# Nanobody design review: a bacterial PepSY-like domain-containing protein

Target sequence: MKKLLFLGAISCCLLADTNINPNELPQNIQDFVKTHFTNENIVKAEKDWDSYEIKLSNGTELDFSKSGDIKEIDGKYSPIPDSIMQDVLKLAKENQKNAKLMEIEKEWNGYKLKFNNNYKVYIDNNGTITKTVLDD

Starting nanobody, numbered sequentially rather than by an antibody scheme: QVQLQESGGGLVQAGGSLRLSCAASGSISSILYMGWYRQAPGKEREFVAAIFRGGNTLYRDSVKGRFTISRDNAKNTVYLQMNSLKPEDTAVYYCAAPRGLLSVGLDYWGQGTQVTVSS

Here is the predicted structure of the unmutated complex.
């Protein structure tokens, strides 16, 4: 997690990310981007020892574990495509059904979803909405 | 690998009931939830109902109150009890076992079972 490498009270070191060619990304990550972000190009790819980070032409940023699991997707100014969520997850967000998904972050036992109406929805791996809060 | 086998489809008059079954076999310990989808001729496949490993259930609004999804863990079988059937419920019903809440893994599908509701 590069965001945790600030030179604050932590004296260990600055870890430099290594820029890589997008074709050096694991195939499952390349396939994921091609499937869900069909009109976008990868404009930057970086490799850390435990993660891959990707920036797309529409500004979307993606963070994957080395195994290809999603750690975070941040659409920035663009909604995250609905195709990334299974239909059952879409139905579980009933109080946000007209809002667009802007951020996904992996939590310990589920996901945190942020919508363009500034609500955050926490969903566990059993499909249960455990918390809904207005952010801002 | 996971194999899914549906059964219980058929022809029924409007207002009638059917019970669909989906038996799962193979590497089923990795399945987060199982569900039912349906596809009418000329229409896109649509979600109907799901049951999670922890027992939580979800339903499409148009079937809520009429359909009940349940699970028999001893038989690794999921059921869809369909009551008060309407002609618009006519479709091929598919059992599915998606690997997660996000589309990052493989989904498993059955072959489908026809449900026809006559007026």
């Amino acid at each position: 997690m590069k965001k945790l490498l600030f030179l604050g009270a932590i004296s260990c070191c600055l870890l430099a990310d290594t820029n890589i060619n997008p074709n050096e990304l694991p195939q499952n990550i390349q396939d994921f981007v091609k499937t869900h972000f069909t009109n976008e190009n990868i404009v930057k790819a970086e490799k850390d020892w435990d993660s891959y980070e990707i920036k797309l032409s529409n500004g979307t940023e993606l963070d994957f574990s080395k195994s290809g699991d999603i750690k975070e997707i941040d659409g920035k100014y663009s909604p995250i495509p609905d195709s990334i969520m299974q239909d059952v997850l879409k139905l579980a967000k009933e109080n946000q059904k007209n809002a667009k998904l802007m951020e996904i972050e992996k939590e310990w036992n589920g996901y945190k979803l942020k919508f363009n109406n500034n609500y955050k929805v926490y969903i566990d791996n059993n499909g249960t909405i455990t918390k809904t809060v207005l952010d801002d | 690998q996971v194999q899914l086998q549906e059964s219980g489809g058929g022809l029924v008059q409007a207002g009638g009931s059917l019970r669909l079954s989906c038996a799962a076999s193979g590497s089923i310990s990795s399945i987060l939830y199982m569900g039912w989808y349906r596809q009418a001729p000329g229409k896109e496949r649509e979600f109907v109902a799901a049951i999670f490993r922890g027992g939580n259930t979800l339903y499409r609004d148009s079937v809520k109150g009429r359909f009940t999804i349940s699970r028999d863990n001893a038989k690794n079988t999921v059921y869809l009890q369909m009551n008060s059937l309407k002609p618009e419920d006519t479709a091929v019903y598919y059992c599915a076992a998606p690997r997660g809440l996000l589309s990052v893994g493989l989904d498993y599908w059955g072959q489908g079972t026809q449900v026809t509701v006559s007026s």

Every structure and binding outcome here is computed, not measured.

## Round 1

With threonine in place of Ser103 and glutamine in place of Leu106, both in CDR3, the nanobody is predicted to bind far better. Ser103 rests against target Ile84 and hydrogen-bonds to its backbone. Threonine, a methyl group larger, keeps these contacts, adds hydrogen bonds to target His36 and the Ser83 backbone, and touches Gln86. Binder Leu102 loses contact with target Met85.

Position 106 has no stable contact before or after, so the visible gains lie at 103, though neither substitution is tested alone. This design becomes the reference, the base for further substitutions.

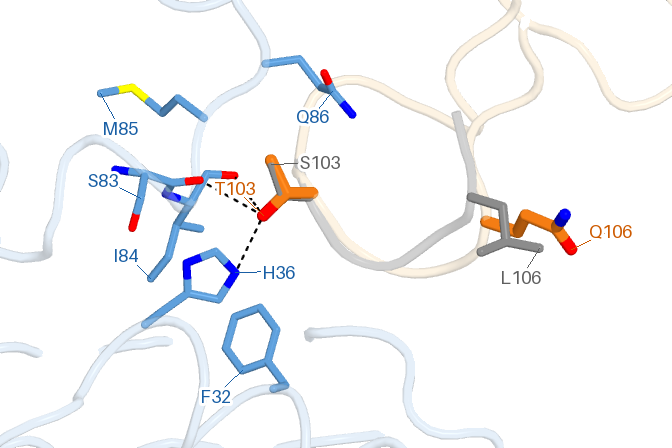
Threonine in place of Ser103 and glutamine in place of Leu106, with old side chains gray, new ones orange, and target residues including His36, Ser83 and Ile84 blue. Dashes in these pictures mark polar contacts in a single prediction; some don't hold up in repeat predictions, and the text doesn't count them.

## Round 2

Valine in place of Phe52 in CDR2 and threonine in place of Leu102 in CDR3 give far lower predicted affinity. In the reference, Phe52 covers target Val88, Asn126 and Gly127, while Leu102 sits among target Ile70, Ile84, Ile104 and Tyr111. Smaller side chains probably fill these sites poorly, but the variant has no reliable modelled pose to confirm it.

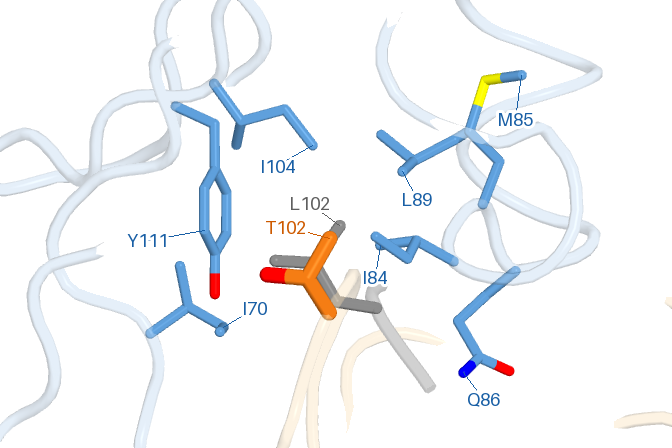
Threonine in place of Leu102, with target Ile70, Ile104 and Tyr111.

## Round 3

CDR3 takes proline in place of Leu101 and glycine in place of Thr103, and is predicted to bind far worse. Leu101 and Thr103 pair their backbones with target Gln86 and Ile84, respectively, and the leucine meets target Leu89, Tyr111 and Ile123. The variant's placement is uncertain. Proline may distort this stretch, while glycine removes threonine's side-chain contacts.

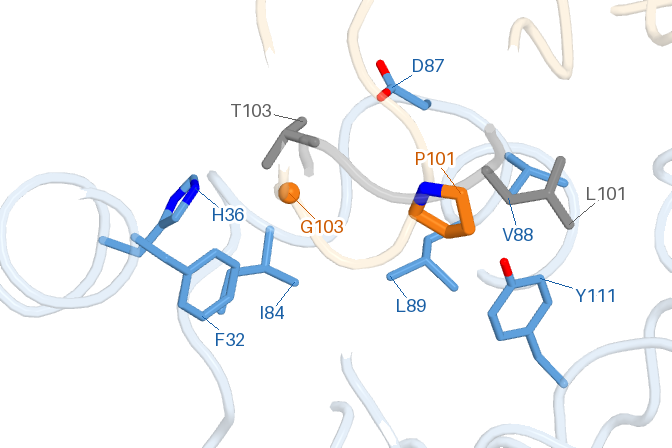
Proline in place of Leu101 and glycine in place of Thr103, with target His36, Ile84 and Leu89.

## Round 4

With glycine in place of Phe52 and valine in place of Leu102, predicted affinity is far lower, and no dependable complex emerges. Glycine removes the ring over target Val88. Valine stays hydrophobic but may be too short to reach target Ile70 and Ile104. Either loss could account for the result.

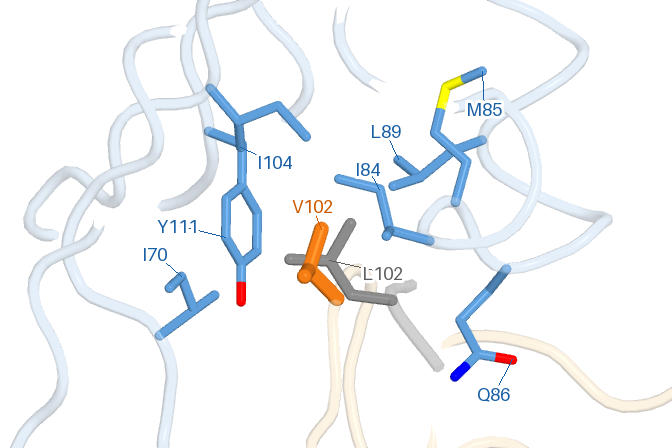
Valine in place of Leu102, with target Ile70, Ile104 and Tyr111.

## Round 5

A variant with glutamine in place of both Phe52 and Leu102 is predicted to bind far worse, and cannot be positioned reliably. Glutamine has length, but brings a polar amide to largely nonpolar surfaces. Together with rounds 2 and 4, this suggests that at least one of these positions needs hydrophobic bulk.

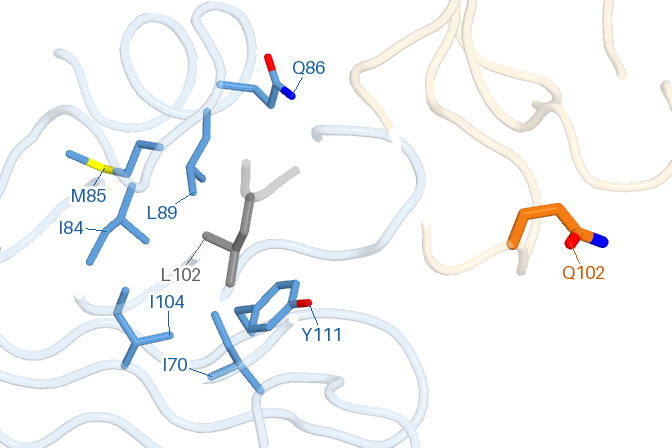
Glutamine in place of Leu102, overlaid on the reference pose, with target Ile70, Ile104 and Tyr111.

## Round 6

Threonine in place of Asn56 in CDR2 and serine in place of Asp107 in CDR3 lower predicted affinity sharply. In the reference, Asn56 hydrogen-bonds to the backbone of target Asn126, and Asp107 to target Gln86. The shorter hydroxyl side chains may not span those gaps, though the modelled complex is too uncertain to tell.

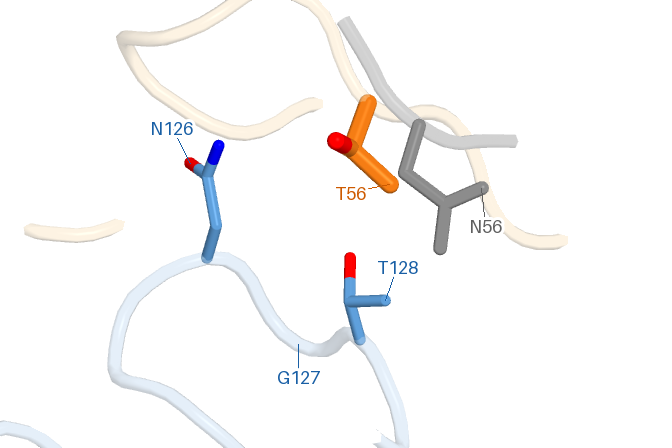
Threonine in place of Asn56, with target Asn126, Gly127 and Thr128.

## Round 7

With threonine in place of Gly54 and leucine in place of Asn56, the design is predicted to bind far worse. Both original CDR2 residues hydrogen-bond to target Asn126, the glycine through its backbone. Leucine's side chain cannot hydrogen-bond, and branched threonine may strain the turn. Without a trustworthy pose, both explanations are tentative.

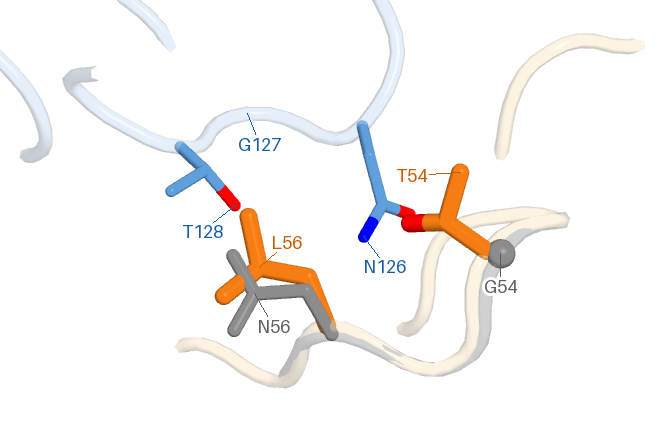
Threonine in place of Gly54 and leucine in place of Asn56, overlaid on the reference pose, with target Asn126 to Thr128.

## Round 8

Tryptophan in place of Ala50 and tyrosine in place of Arg53, both in CDR2, make predicted affinity far lower. Ala50 only grazes target Val88, as Arg53 does target Asn126, so lost contacts explain little. There may be no room for a large ring, but no convincing pose is available. The round 1 design remains the reference.

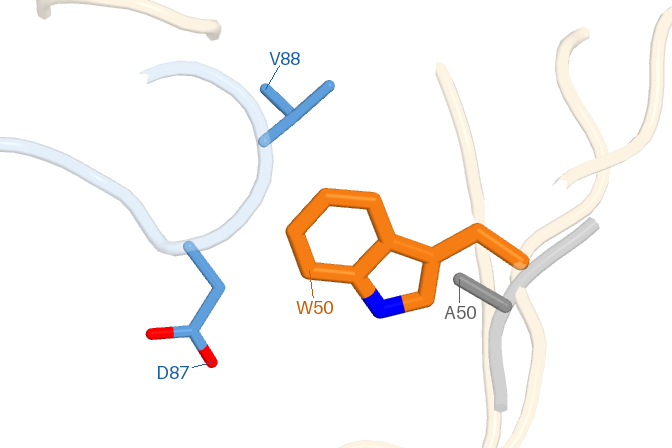
Tryptophan in place of Ala50, with target Asp87 and Val88.

## Round 9

Given phenylalanine in place of Tyr59 in CDR2 and methionine in place of Leu101 in CDR3, the nanobody is predicted to bind better. Either ring at 59 just brushes target Leu91. Met101 keeps the backbone bond to target Gln86 and the packing against Leu89 and Tyr111, while exchanging Ile123 for Val88.

Elsewhere, binder Tyr37 and Leu58 gain contact with target Asp87 and Leu91, respectively, and the binder's Gly55 backbone bonds to target Asn126. Flexible methionine may settle well into this nonpolar patch, but its contribution is not isolated. Both substitutions enter the reference.

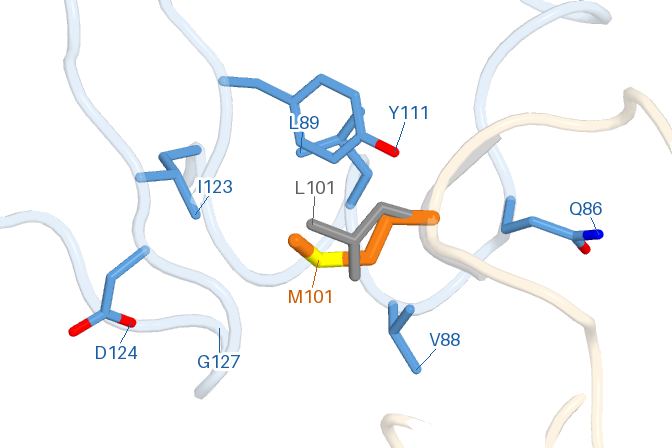
Methionine in place of Leu101, with target Val88, Leu89, Tyr111 and Ile123.

## Round 10

Phenylalanine in place of Pro98 and serine in place of Gly100, both in CDR3, yield higher predicted affinity. Phe98 lies against target Gln86, as proline does, but offers a broader surface. Where Gly100 hardly meets Gln86, serine brings a hydroxyl and forms a hydrogen bond to target Tyr111. Binder Asn56 also gains a bond to target Thr128, and Met101 reaches target Ile123. Either substitution could be responsible, and both are carried forward.

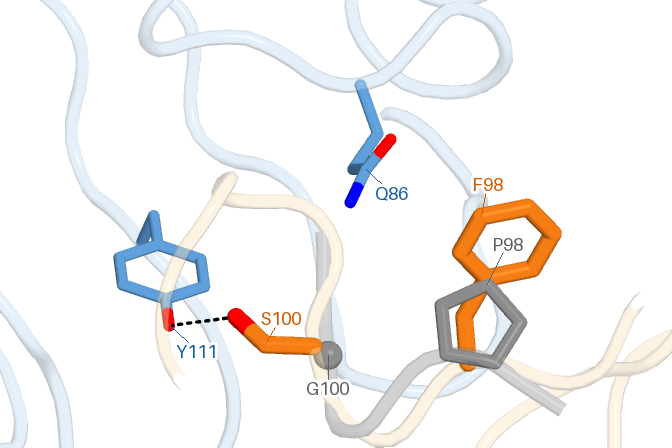
Phenylalanine in place of Pro98 and serine in place of Gly100, with target Gln86 and Tyr111.

## Round 11

With proline in place of Met101 and serine in place of Thr103, predicted affinity is far lower. Proline retains the backbone bond to target Gln86 but loses Val88 and Ile123. Serine keeps the backbone pairing with target Ile84 and a bond to His36, but loses the side-chain bonds to the Ser83 and Ile84 backbone and the Gln86 packing. Binder Leu102 gains contact with Ile84. Reduced packing and a constrained loop plausibly explain the drop.

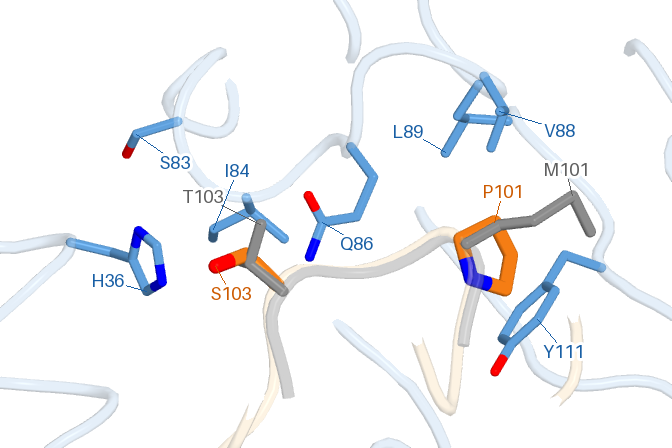
Proline in place of Met101 and serine in place of Thr103, with target Ile84, Gln86 and Val88.

## Round 12

CDR1 receives tryptophan in place of Leu32 and phenylalanine in place of Tyr33, and the design is predicted to bind worse. Trp32 stays against target Asn125 and adds a bond to its backbone, while Phe33 keeps target Val88 and adds Gln86. Meanwhile, the backbones of binder Gly55 and Asn56 lose their bonds to target Asn126. CDR2 may be displaced, but these mixed changes do not clearly explain the result.

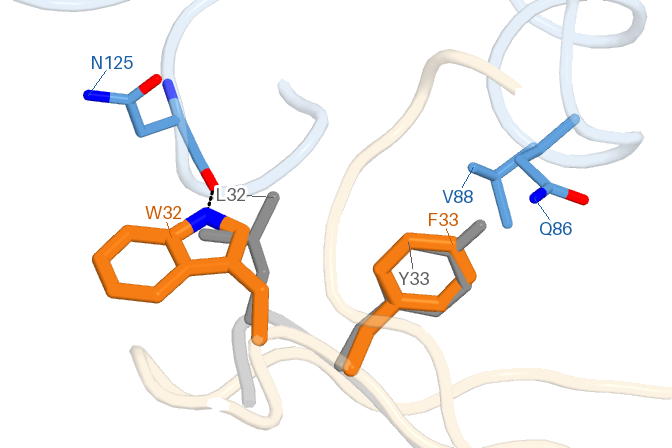
Tryptophan in place of Leu32 and phenylalanine in place of Tyr33, with target Gln86, Val88 and Asn125.

## Round 13

Valine in place of Met101 and serine in place of Thr103 leave predicted affinity about the same, and the reference stands. Valine keeps all of methionine's partners. Serine still bonds to target His36, Ser83 and Ile84 but no longer touches Gln86, and the bonds from binder Asn56 to target Thr128 and from Ser100 to target Tyr111 disappear. This variant differs from round 11 only at 101, which implicates proline in that drop.

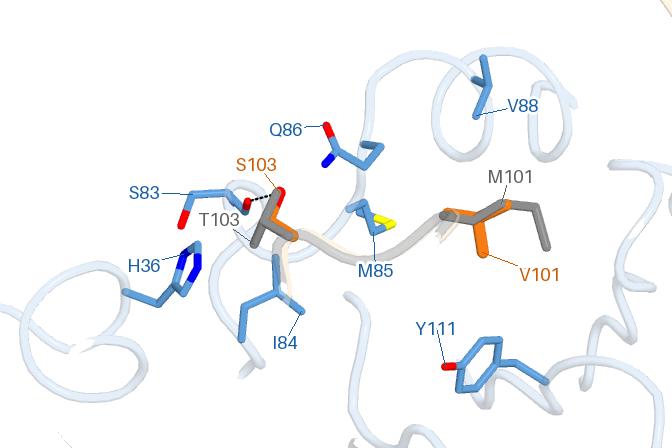
Valine in place of Met101 and serine in place of Thr103, with target His36, Ile84 and Val88.

## Round 14

With asparagine in place of Gly54 and leucine in place of Met101, the nanobody is predicted to bind about as well, and neither is kept. Leu101 loses only target Val88. Asn54 leans on target Asn126 instead of bonding to it, and the backbones of binder Gly55 and Asn56 release it too. Those bonds therefore seem dispensable here, and are a doubtful explanation for round 12.

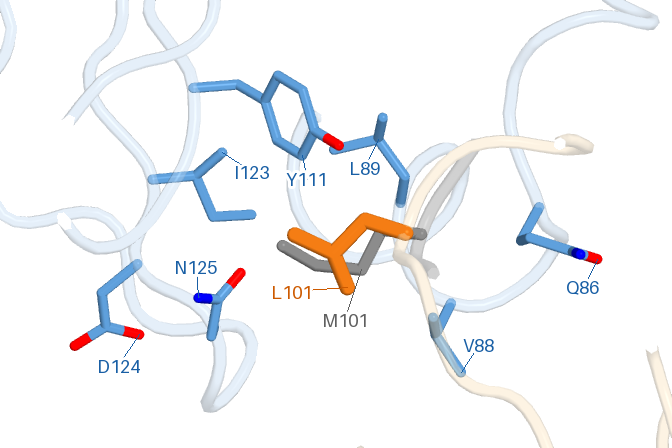
Leucine in place of Met101, with target Val88, Leu89, Tyr111 and Ile123.

## Round 15

Leucine in place of Met101 and serine in place of Thr103 restore the starting residues, with predicted affinity essentially unchanged. Leucine gives up target Val88, and serine gives up Ser83 and Gln86, but the backbone pairing with target Gln86 and Ile84 survives. This cautions against crediting Thr103 or Met101 alone for earlier gains. The reference is retained.

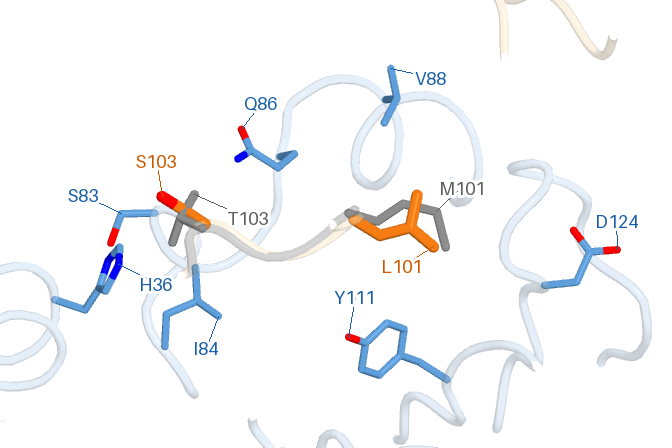
Leucine in place of Met101 and serine in place of Thr103, with target Ser83, Ile84 and Gln86.

## Round 16

Isoleucine in place of Leu58 and tyrosine in place of Phe59, both in CDR2, make little difference to predicted affinity. Ile58 keeps target Val88 and adds Leu91, which residue 59 still only skims. This edge of the interface appears to tolerate conservative substitutions. Neither is adopted.

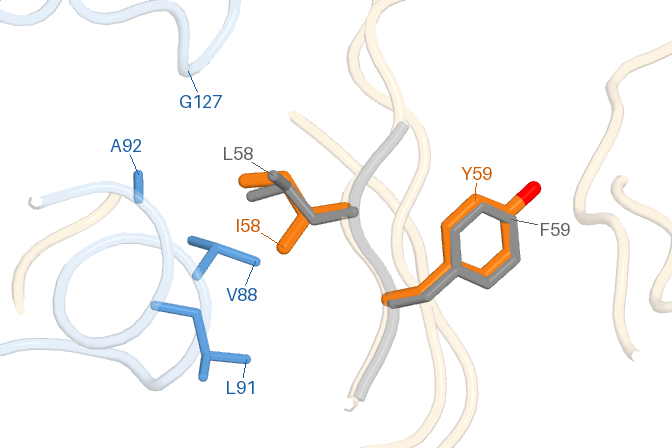
Isoleucine in place of Leu58 and tyrosine in place of Phe59, with target Val88 and Leu91.

## The resulting design

The best design is that of round 10, which carries Phe59, Phe98, Ser100, Met101, Thr103 and Gln106. It is predicted to bind far better than the starting nanobody, and its interface is modelled with confidence.

Final sequence: QVQLQESGGGLVQAGGSLRLSCAASGSISSILYMGWYRQAPGKEREFVAAIFRGGNTLFRDSVKGRFTISRDNAKNTVYLQMNSLKPEDTAVYYCAAFRSMLTVGQDYWGQGTQVTVSS

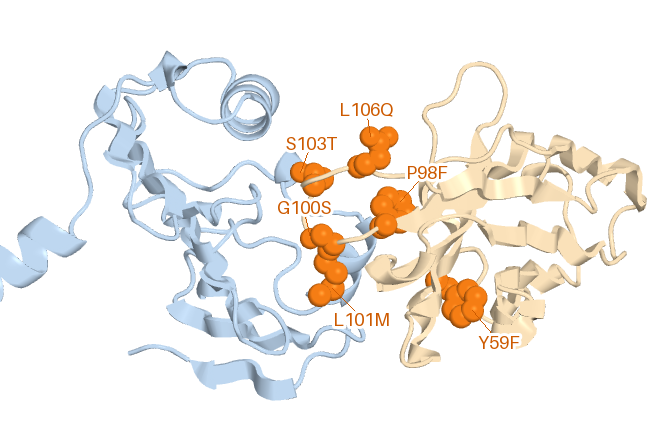
The whole final complex, with the target pale blue, the binder pale orange and side chains that differ from the start as orange spheres.

## What this target wants from a binder

The predictions favor a CDR3 whose backbone pairs with target Gln86 and Ile84 through positions 101 and 103. Position 101 suits methionine, leucine or valine against target Leu89, Tyr111 and Ile123, and 103 suits threonine or serine. Binder Leu102 and Val104 cover the hydrophobic surface around target Ile70. Phe98 and Ser100 are favored as a pair, and Asp107 supplies a hydrogen bond to target Gln86.

Outside CDR3, the favored design surrounds target Val88 with aromatic or aliphatic side chains at 33, 47, 52 and 58. Binder Tyr37 bonds to target Asp87, and polar Asn56 to target Asn126 and Thr128.

The clearest single residue to avoid is proline at 101. The predictions also disfavor smaller or polar residues at 52 and 102, replacing Asn56 together with Gly54 or Asp107, large rings at 50 and 53, and, less strongly, Trp32 with Phe33. Each of these latter warnings rests on paired substitutions, so the position responsible remains open.